Side-chain substitutions in a nanobody against a TIGR01244 family phosphatase

The target is a TIGR01244 family phosphatase from Alphaproteobacteria: MSADTARLPAALRQVANGIFVSGQVLPEHVAALAEAGYTTIICNRPDHEAPGQPTAAEIEAEAGKQGIAFYFVPVGQAGITRDMVDTMQKALSEADGLVLAYCRSGARSAHMCTFARP

The starting binder is a nanobody (VHH) of 121 residues: QVQLVESGGALVQPGGSLRLSCAASGFTSSIHFWRWYRQAPGKEREWVAYISVRRGSTSYEDSVKGRFTISRDDARNTVYLQMNSLKPEDTAVYYCAKFDAVNGSQLKRSWGQGTQVTVSS

Modelled complex:
Amino acid sequence: MSADTARLPAALRQVANGIFVSGQVLPEHVAALAEAGYTTIICNRPDHEAPGQPTAAEIEAEAGKQGIAFYFVPVGQAGITRDMVDTMQKALSEADGLVLAYCRSGARSAHMCTFARP
Amino acid sequence: QVQLVESGGALVQPGGSLRLSCAASGFTSSIHFWRWYRQAPGKEREWVAYISVRRGSTSYEDSVKGRFTISRDDARNTVYLQMNSLKPEDTAVYYCAKFDAVNGSQLKRSWGQGTQVTVSS
């Protein structure tokens, strides 16, 4: 049964060794991410950017059911701060398997991964 | 090909203890992490415990925290689950999963066949 791999987030792409970005993660994606070997999810999307958007807390709850580490590092219009970069670096350095960072389209997440390069 | 064999499942009384083992055989050059899962009758498979081979970090599902301990023996390519203070709700088939790097950004997951744990008075 291969339906679980078809339940991965849209626009999923690799940006570095073991580090992927995507568009919005939905609660139903999280089990498939665990099965694919993801150990870390990073949310770069502020809550309430769009109607029907799952909150970071909703995704965090689903990640907890799979033993996936969750980091909330929202990138809004105020820009990128030192603390955000430090948190990204911590998340990337502590990951034991694949990392997924997500926002609306993956673009902000890709940018953050560039700033947080080890 | 990596093959996983779980063992140690048994019928035990509430409050008892069991130690599950999961041994990997066949060729493997890298082990990043292991997970234990369980599946009770009529329920979906759920995560139980995790151990990173690289860093030795562990984590546990809330209902087993403080009662279950995951550990490993790298020389034997084996992961263990020590289960103490067992409760009837721990009754399930327990599966190990092993996630191996096959190249820089790809992981392959292997499953064991499962071992039955029954906690019954």
């Amino acid at each position: 049964m291969s339906a679980d791999t078809a339940r991965l987030p849209a626009a999923l792409r690799q940006v570095a060794n073991g580090i992927f970005v995507s568009g919005q993660v939905l609660p139903e994606h999280v089990a498939a991410l665990a099965e694919a070997g993801y150990t870390t999810i990073i949310c770069n999307r502020p809550d309430h950017e769009a109607p029907g958007q799952p909150t970071a807390a909703e995704i965090e709850a689903e990640a907890g059911k799979q033993g996936i580490a969750f980091y909330f590092v929202p990138v809004g219009q105020a820009g990128i701060t030192r603390d955000m970069v430090d948190t990204m670096q911590k998340a990337l350095s502590e990951a034991d398997g694949l990392v997924l960072a997500y926002c609306r389209s993956g673009a902000r997440s890709a940018h953050m991964c560039t700033f947080a390069r080890p | 090909q990596v093959q996983l064999v779980e063992s140690g499942g048994a019928l035990v009384q509430p409050g008892g203890s069991l130690r599950l083992s999961c041994a990997a055989s066949g060729f493997t050059s890298s082990i990043h992490f292991w997970r234990w899962y369980r599946q009770a009758p009529g329920k979906e498979r759920e995560w139980v415990a995790y151990i990173s081979v690289r860093r030795g970090s562990t984590s546990y599902e809330d209902s087993v925290k403080g009662r279950f301990t995951i550990s490993r023996d790298d020389a034997r390519n084996t992961v263990y689950l020590q289960m103490n203070s067992l409760k009837p709700e721990d009754t399930a088939v327990y599966y190990c999963a092993k996630f191996d790097a096959v190249n820089g950004s790809q992981l392959k997951r292997s499953w064991g066949q499962g071992t039955q744990v029954t906690v019954s008075s």

The site on the target centres on a helix end and its adjoining loop, Ala34 to Thr39. Around them lie the stretch from Ser93 to Leu98, which includes acidic Glu94 and Asp96, the segment from Gly64 to Ile68, and a patch of strand and loop between Gln14 and Phe20. Numbering is sequential along each chain and follows no antibody scheme.

All structures and binding effects described here are computed, not measured. Each design modifies the working design, the best obtained so far, which is initially the starting binder.

Design 1. With F33N and R55T, the modelled complex seems more loosely bound. Binder Phe33 originally rests against target Gly37, Thr39 and Asp96, while binder Arg55 hydrogen-bonds to the backbone of target Glu94 and forms a salt bridge with Asp96. The variant cannot be placed reliably. Losing the ring, the charge or both could be responsible, and neither substitution is kept.

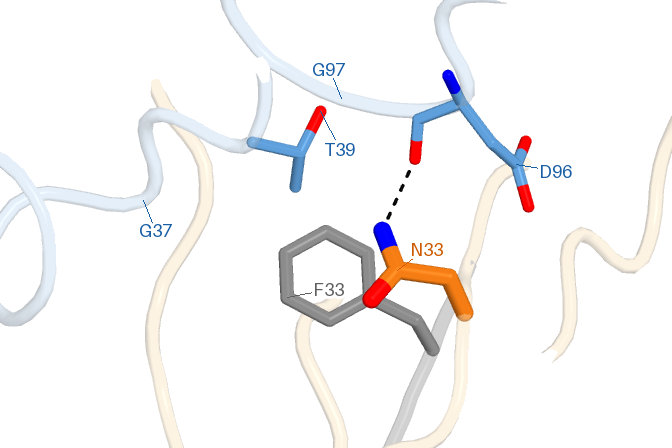
F33N near target Gly37, Thr39, Asp96 and Gly97, with the old side chain gray, the new one orange and target residues blue. Here and below, any dashes link polar atoms that lie close in one sampled model; the text counts only contacts that most of the models share.

Design 2. If F99W is engineered into this binder, the target is predicted to find it a far tighter partner. In CDR3, Phe99 lies against target Gly37. Tryptophan preserves that contact, extends onto target Glu35 and hydrogen-bonds to its backbone. The larger ring and its NH donor, which phenylalanine lacks, probably explain the gain. Binder Tyr50 also reaches target Thr39, and binder Arg54 bonds to the backbone of target Ser93. F99W joins the working design.

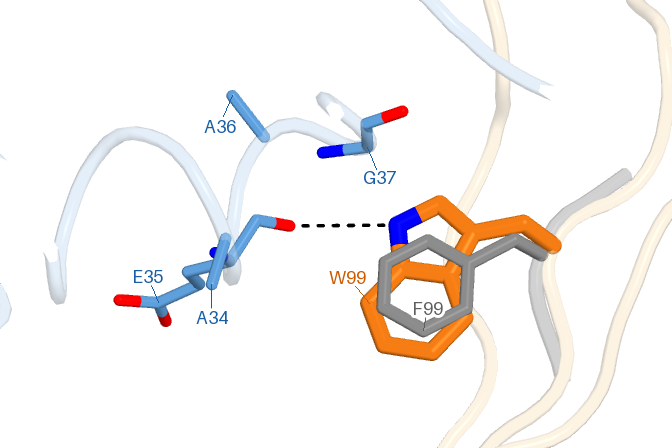
F99W beside target Ala34, Glu35, Ala36 and Gly37.

Design 3. G104A with S105D is a probable impairment of predicted binding. In CDR3, Ala104 makes firmer contact with target Asn17. Binder Asp105 retains serine's hydrogen bond to target Gln14 and touches Phe20, but loses the bonds to Asn17 and the Gly18 backbone. A carboxylate cannot replace a hydroxyl as a donor, which may matter, although the substitutions are not separated. Both are discarded.

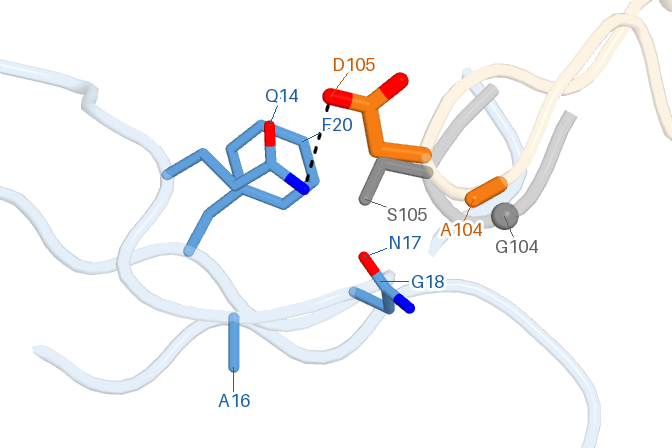
S105D and G104A near target Gln14, Asn17, Gly18 and Phe20.

Design 4. Swapped into the working design, R35G, S52I, S59A and S105T greatly impair predicted binding. No dependable model of the complex results. The set removes the hydrogen-bonding groups that binder Arg35 offers the target backbone at Ala34 and Tyr38, and that binder Ser52 offers target Asp96. These losses are plausible causes, but none is isolated, and the set is dropped.

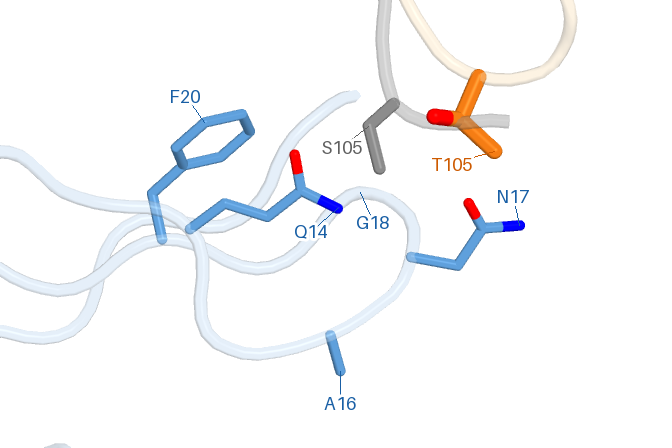
S105T, overlaid on the earlier design's pose, near target Gln14, Asn17, Gly18 and Phe20.

Design 5. With W99M, the modelled complex seems far more loosely bound. The binder's placement becomes uncertain. Methionine is hydrophobic, but it has neither the flat ring that covers target Glu35 and Gly37 nor a donor for the Glu35 backbone. Hydrophobicity alone appears insufficient, and Trp99 stays.

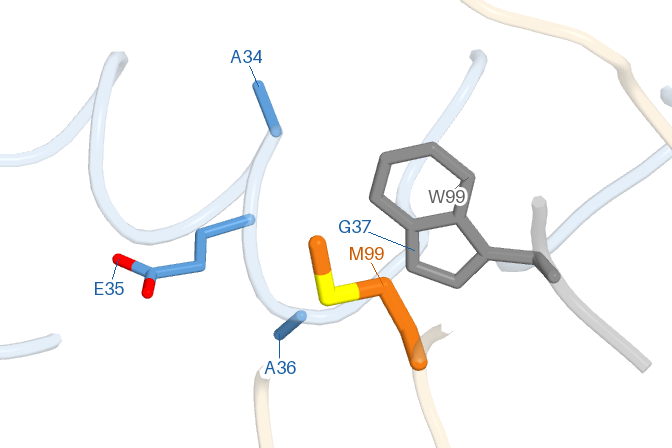
W99M, overlaid on the earlier design's pose, beside target Ala34 to Gly37.

Design 6. If R54N is introduced, the target is expected to find the binder a looser partner. Arg54 in CDR2 bonds to the backbone of target Ser93 and pairs with the charge of Asp96. Asparagine makes no lasting contact, presumably because it is shorter and neutral. Added contact between binder Tyr50 and target Asp96 does not compensate, so Arg54 remains.

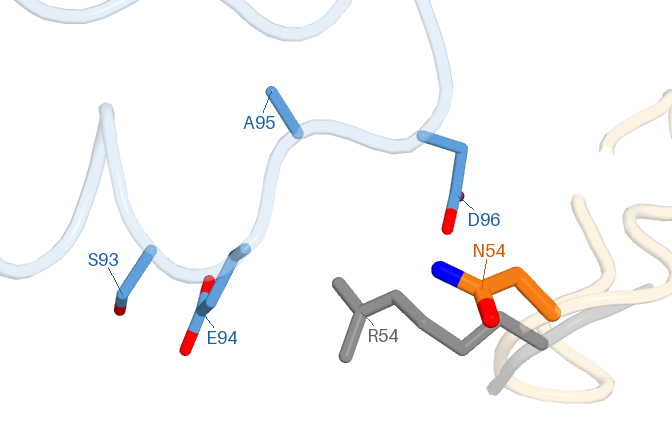
R54N beside target Ser93, Glu94, Ala95 and Asp96.

Design 7. Together, R35K, S59A, S105Y and R109K give a large predicted impairment. Binder Lys109 preserves the salt bridge to target Glu35, but binder Lys35 bonds to the target backbone at Gln66 instead of Ala34 and Tyr38. Binder Tyr105 lies against target Gln14 and Asn17 without serine's hydrogen bonds, and binder Trp99 loses its packing against target Glu35. Any of these losses may contribute, and the set is rejected.

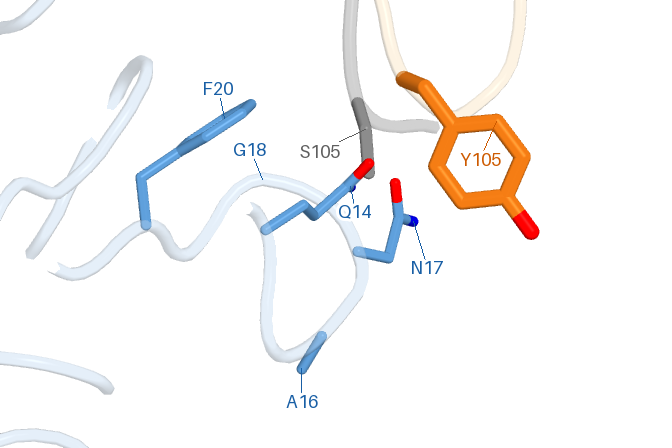
S105Y near target Gln14, Asn17, Gly18 and Phe20.

Design 8. Swapped into the working design, H32R, S57R, G104D and K108E boost predicted binding. Where binder Gly104 only grazes the target, Asp104 sits against Asn17, hydrogen-bonds to it and makes a main-chain bond with target Gly18. Binder Arg32 lacks histidine's bond to the backbone of target Asp96, while binder Arg57 is peripheral and Glu108 makes no persistent contact. Position 104 shows the clearest new contacts but cannot be given sole credit. All four substitutions are carried forward.

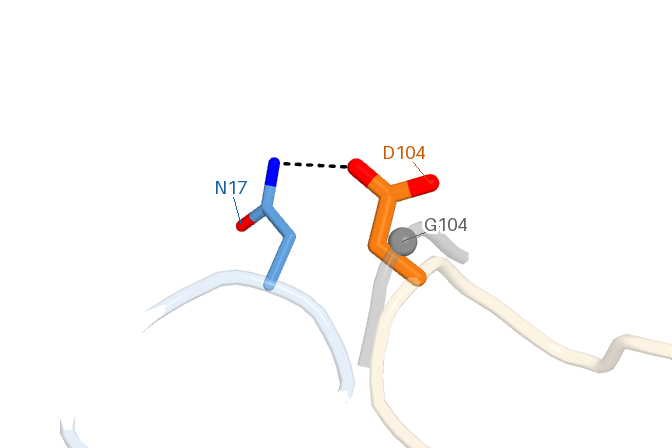
G104D beside target Asn17.

Design 9. With Y50N, S52P, S105Y and R109Y, the modelled complex seems much more loosely bound. In the binder, Asn50 loses contact with target Thr39, Pro52 gives up the hydrogen bond to target Asp96, and Tyr105 gives up those to target Gln14 and Gly18. Binder Arg35 also shifts from target Ala34 and Tyr38 to Gln66. The disruption is too widespread to assign to one substitution, and none is kept.

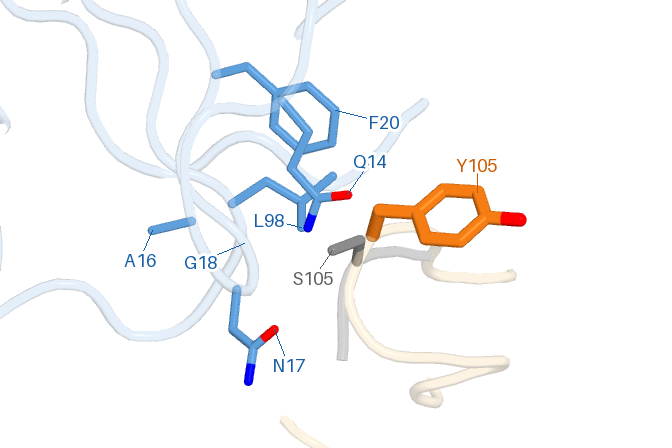
S105Y near target Gln14, Asn17, Gly18, Phe20 and Leu98.

Design 10. If D104S is engineered into the binder, the target is predicted to find it an essentially unchanged partner. Serine reproduces aspartate's contacts with target Asn17 and the main-chain bond with Gly18, suggesting that negative charge is unnecessary here. The working design retains Asp104.

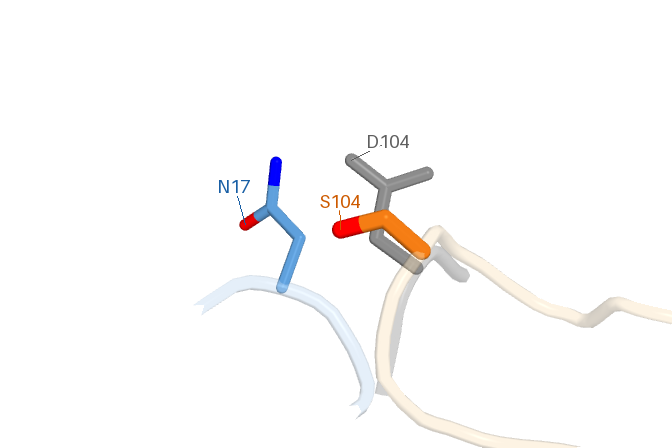
D104S beside target Asn17.

Design 11. S52K with R55Y is a probable severe impairment of computed binding. In CDR2, Lys52 trades serine's hydrogen bond to target Asp96 for a salt bridge, while Tyr55 loses arginine's hold on target Ser93, Glu94 and Asp96. Binder Arg35 and Tyr50 also release target Tyr38 and Thr39, respectively. A new charge pair apparently cannot offset these losses, and both substitutions are dropped.

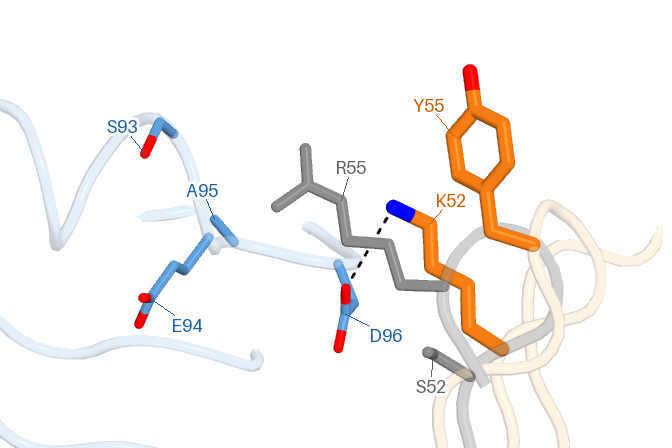
S52K and R55Y beside target Ser93 to Asp96.

Design 12. Placed in the working design, N103D and Q106E impair predicted binding. In CDR3, position 103 has no stable contact before or after, and position 106 loses only a glancing touch on target Leu98. The contacts do not explain the result, although added negative charge near an acidic site might. Neither substitution is retained.

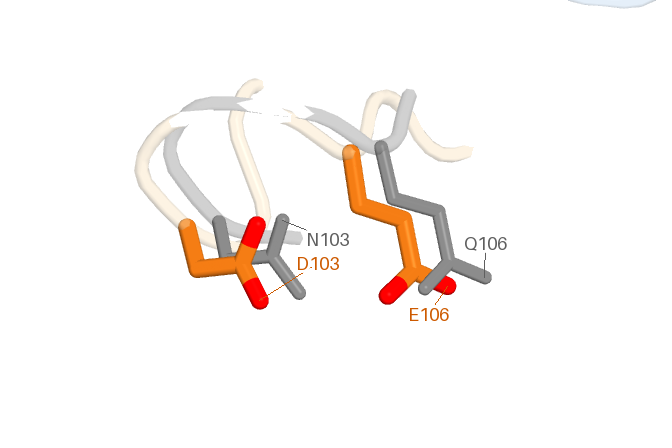
Q106E and N103D, with no target residue close enough to draw.

Design 13. With Y50W, the modelled complex seems more loosely bound. Tyr50 in CDR2 touches target Thr39 and hydrogen-bonds to Asp96. Tryptophan instead lies against target Gly67 and Asp96 and bonds to the Gly67 backbone. Binder Arg35 again leaves target Ala34 and Tyr38 for Gln66, suggesting that replacing the tyrosine unsettles the nearby hydrogen bonds. Tyr50 stays.

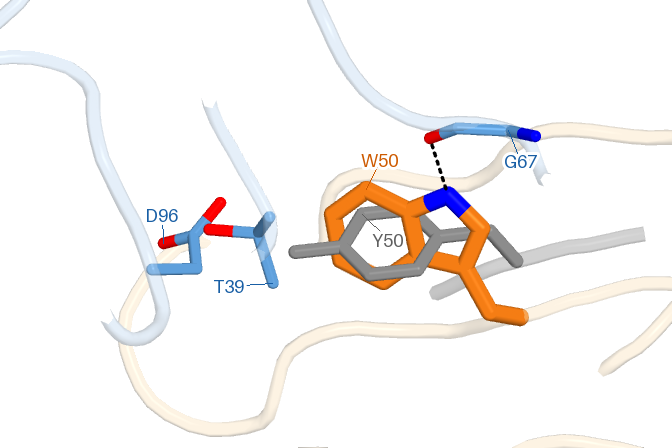
Y50W among target Thr39, Gly67 and Asp96.

Design 14. If F33G, N103D, Q106E and E108K are introduced, the target is expected to find the binder a far looser partner. No trustworthy placement emerges. Glycine removes the CDR1 ring that covers target Gly37, Thr39 and Gly97, which plausibly adds to the penalty seen in design 12, although F33G is not tested alone. The set is discarded.

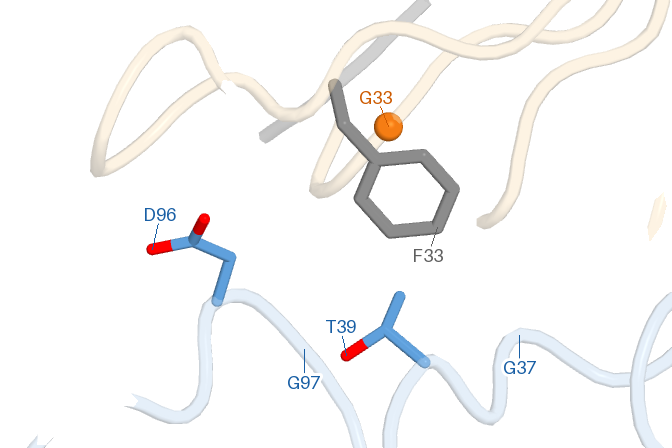
F33G near target Gly37, Thr39, Asp96 and Gly97.

Design 15. S52D is a large predicted impairment of binding to the target. The small hydroxyl of binder Ser52 hydrogen-bonds to target Asp96, so aspartate would bring like charges together. Repulsion is a likely explanation, though the variant's position on the target is unresolved. Ser52 remains.

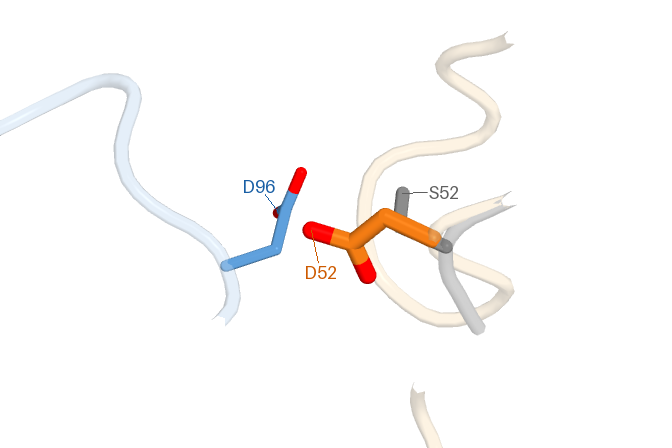
S52D, overlaid on the earlier design's pose, beside target Asp96.

Design 16. Swapped into the working design, L107F does not appreciably alter predicted binding. Like leucine, phenylalanine at this CDR3 position rests on target Gly37 and Leu98. It also reaches target Gly97, but binder Trp99 loses contact with target Gly37, so gain and loss may cancel. Leu107 is kept.

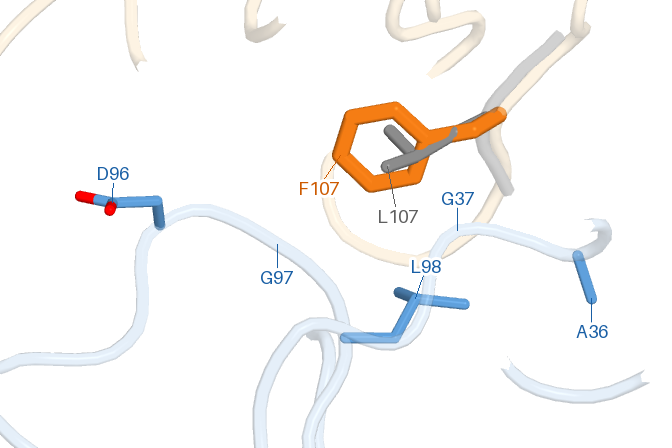
L107F near target Gly37, Gly97 and Leu98.

Design 17. With W99K, the modelled complex seems far more loosely bound. Its geometry cannot be assigned with confidence. Lysine can donate hydrogen bonds and might seem suited to target Glu35, but tryptophan bonds to that residue's backbone while covering target Gly37. As with methionine, a flexible chain appears unable to replace the rigid indole, and Trp99 stays.

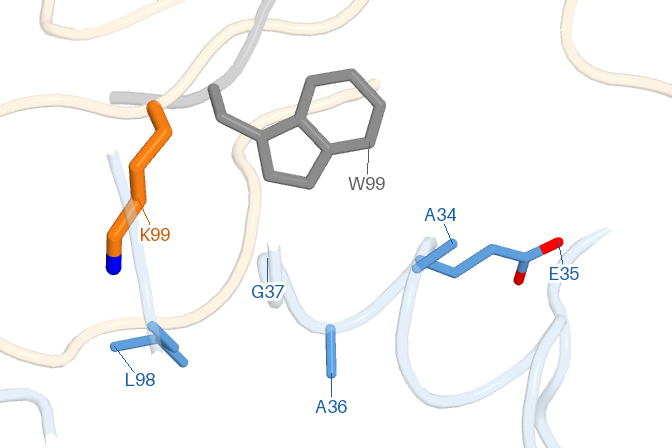
W99K near target Ala34 to Gly37 and Leu98.

Design 18. If R57S and E108K are engineered into the binder, the target is predicted to find it a tighter partner. Both restore starting residues: Ser57 only brushes target Asp96, and Lys108 makes no sustained contact. Binder Arg54 gains bonds to the target backbone at Ser93 and Ala95, while binder Tyr50 and Arg55 lose hydrogen bonds to target Asp96 and Ser93, respectively. The benefit may be indirect and cannot be assigned to either substitution alone. Both are adopted.

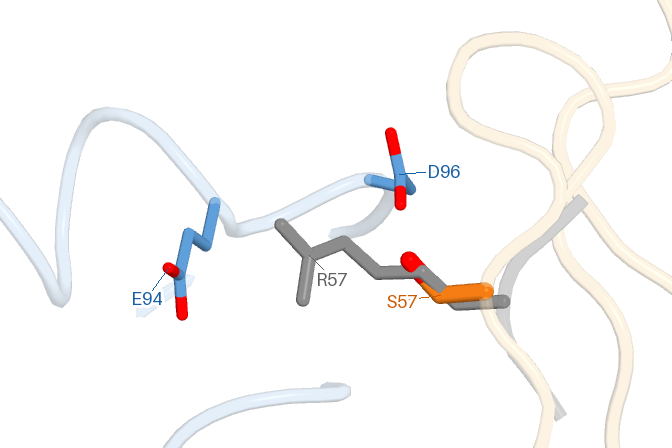
R57S beside target Glu94 and Asp96.

Design 18 is the best overall. It differs from the start by H32R, F99W and G104D, has a confidently modelled interface and is predicted to bind far better.

Its sequence is: QVQLVESGGALVQPGGSLRLSCAASGFTSSIRFWRWYRQAPGKEREWVAYISVRRGSTSYEDSVKGRFTISRDDARNTVYLQMNSLKPEDTAVYYCAKWDAVNDSQLKRSWGQGTQVTVSS

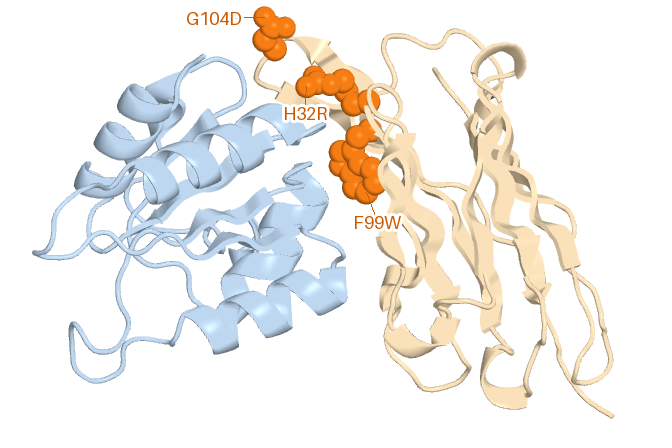
The final complex, with the target pale blue, the binder pale orange and the side chains at H32R, F99W and G104D as orange spheres.

The predictions favor a binder that covers target Gly37 with hydrophobic side chains and donates hydrogen bonds to the backbone around it. The clearest preference is for tryptophan at binder position 99, which does both and far outperforms phenylalanine, methionine and lysine. Binder Phe33 and either leucine or phenylalanine at 107 complete the cover. Binder Arg35 bonds to target Ala34 and Tyr38, with binder Tyr50 against target Thr39, although the evidence for positions 33 and 35 comes only from combined substitutions. Binder Trp47, never varied, lies along target Lys65 to Gly67.

Around target Asp96, the predictions favor a small neutral donor at binder position 52 and arginine at 54, and probably at 55, while binder Arg109 complements target Glu35. Near target Gln14, Asn17 and Gly18, compact polar side chains appear to suit the binder: aspartate or serine at 104 and, less certainly, serine at 105. The changes to avoid are an acid at 52, asparagine at 54, tryptophan at 50, a flexible chain at 99, paired acids at 103 and 106, and combinations that draw binder Arg35 away from its backbone partners.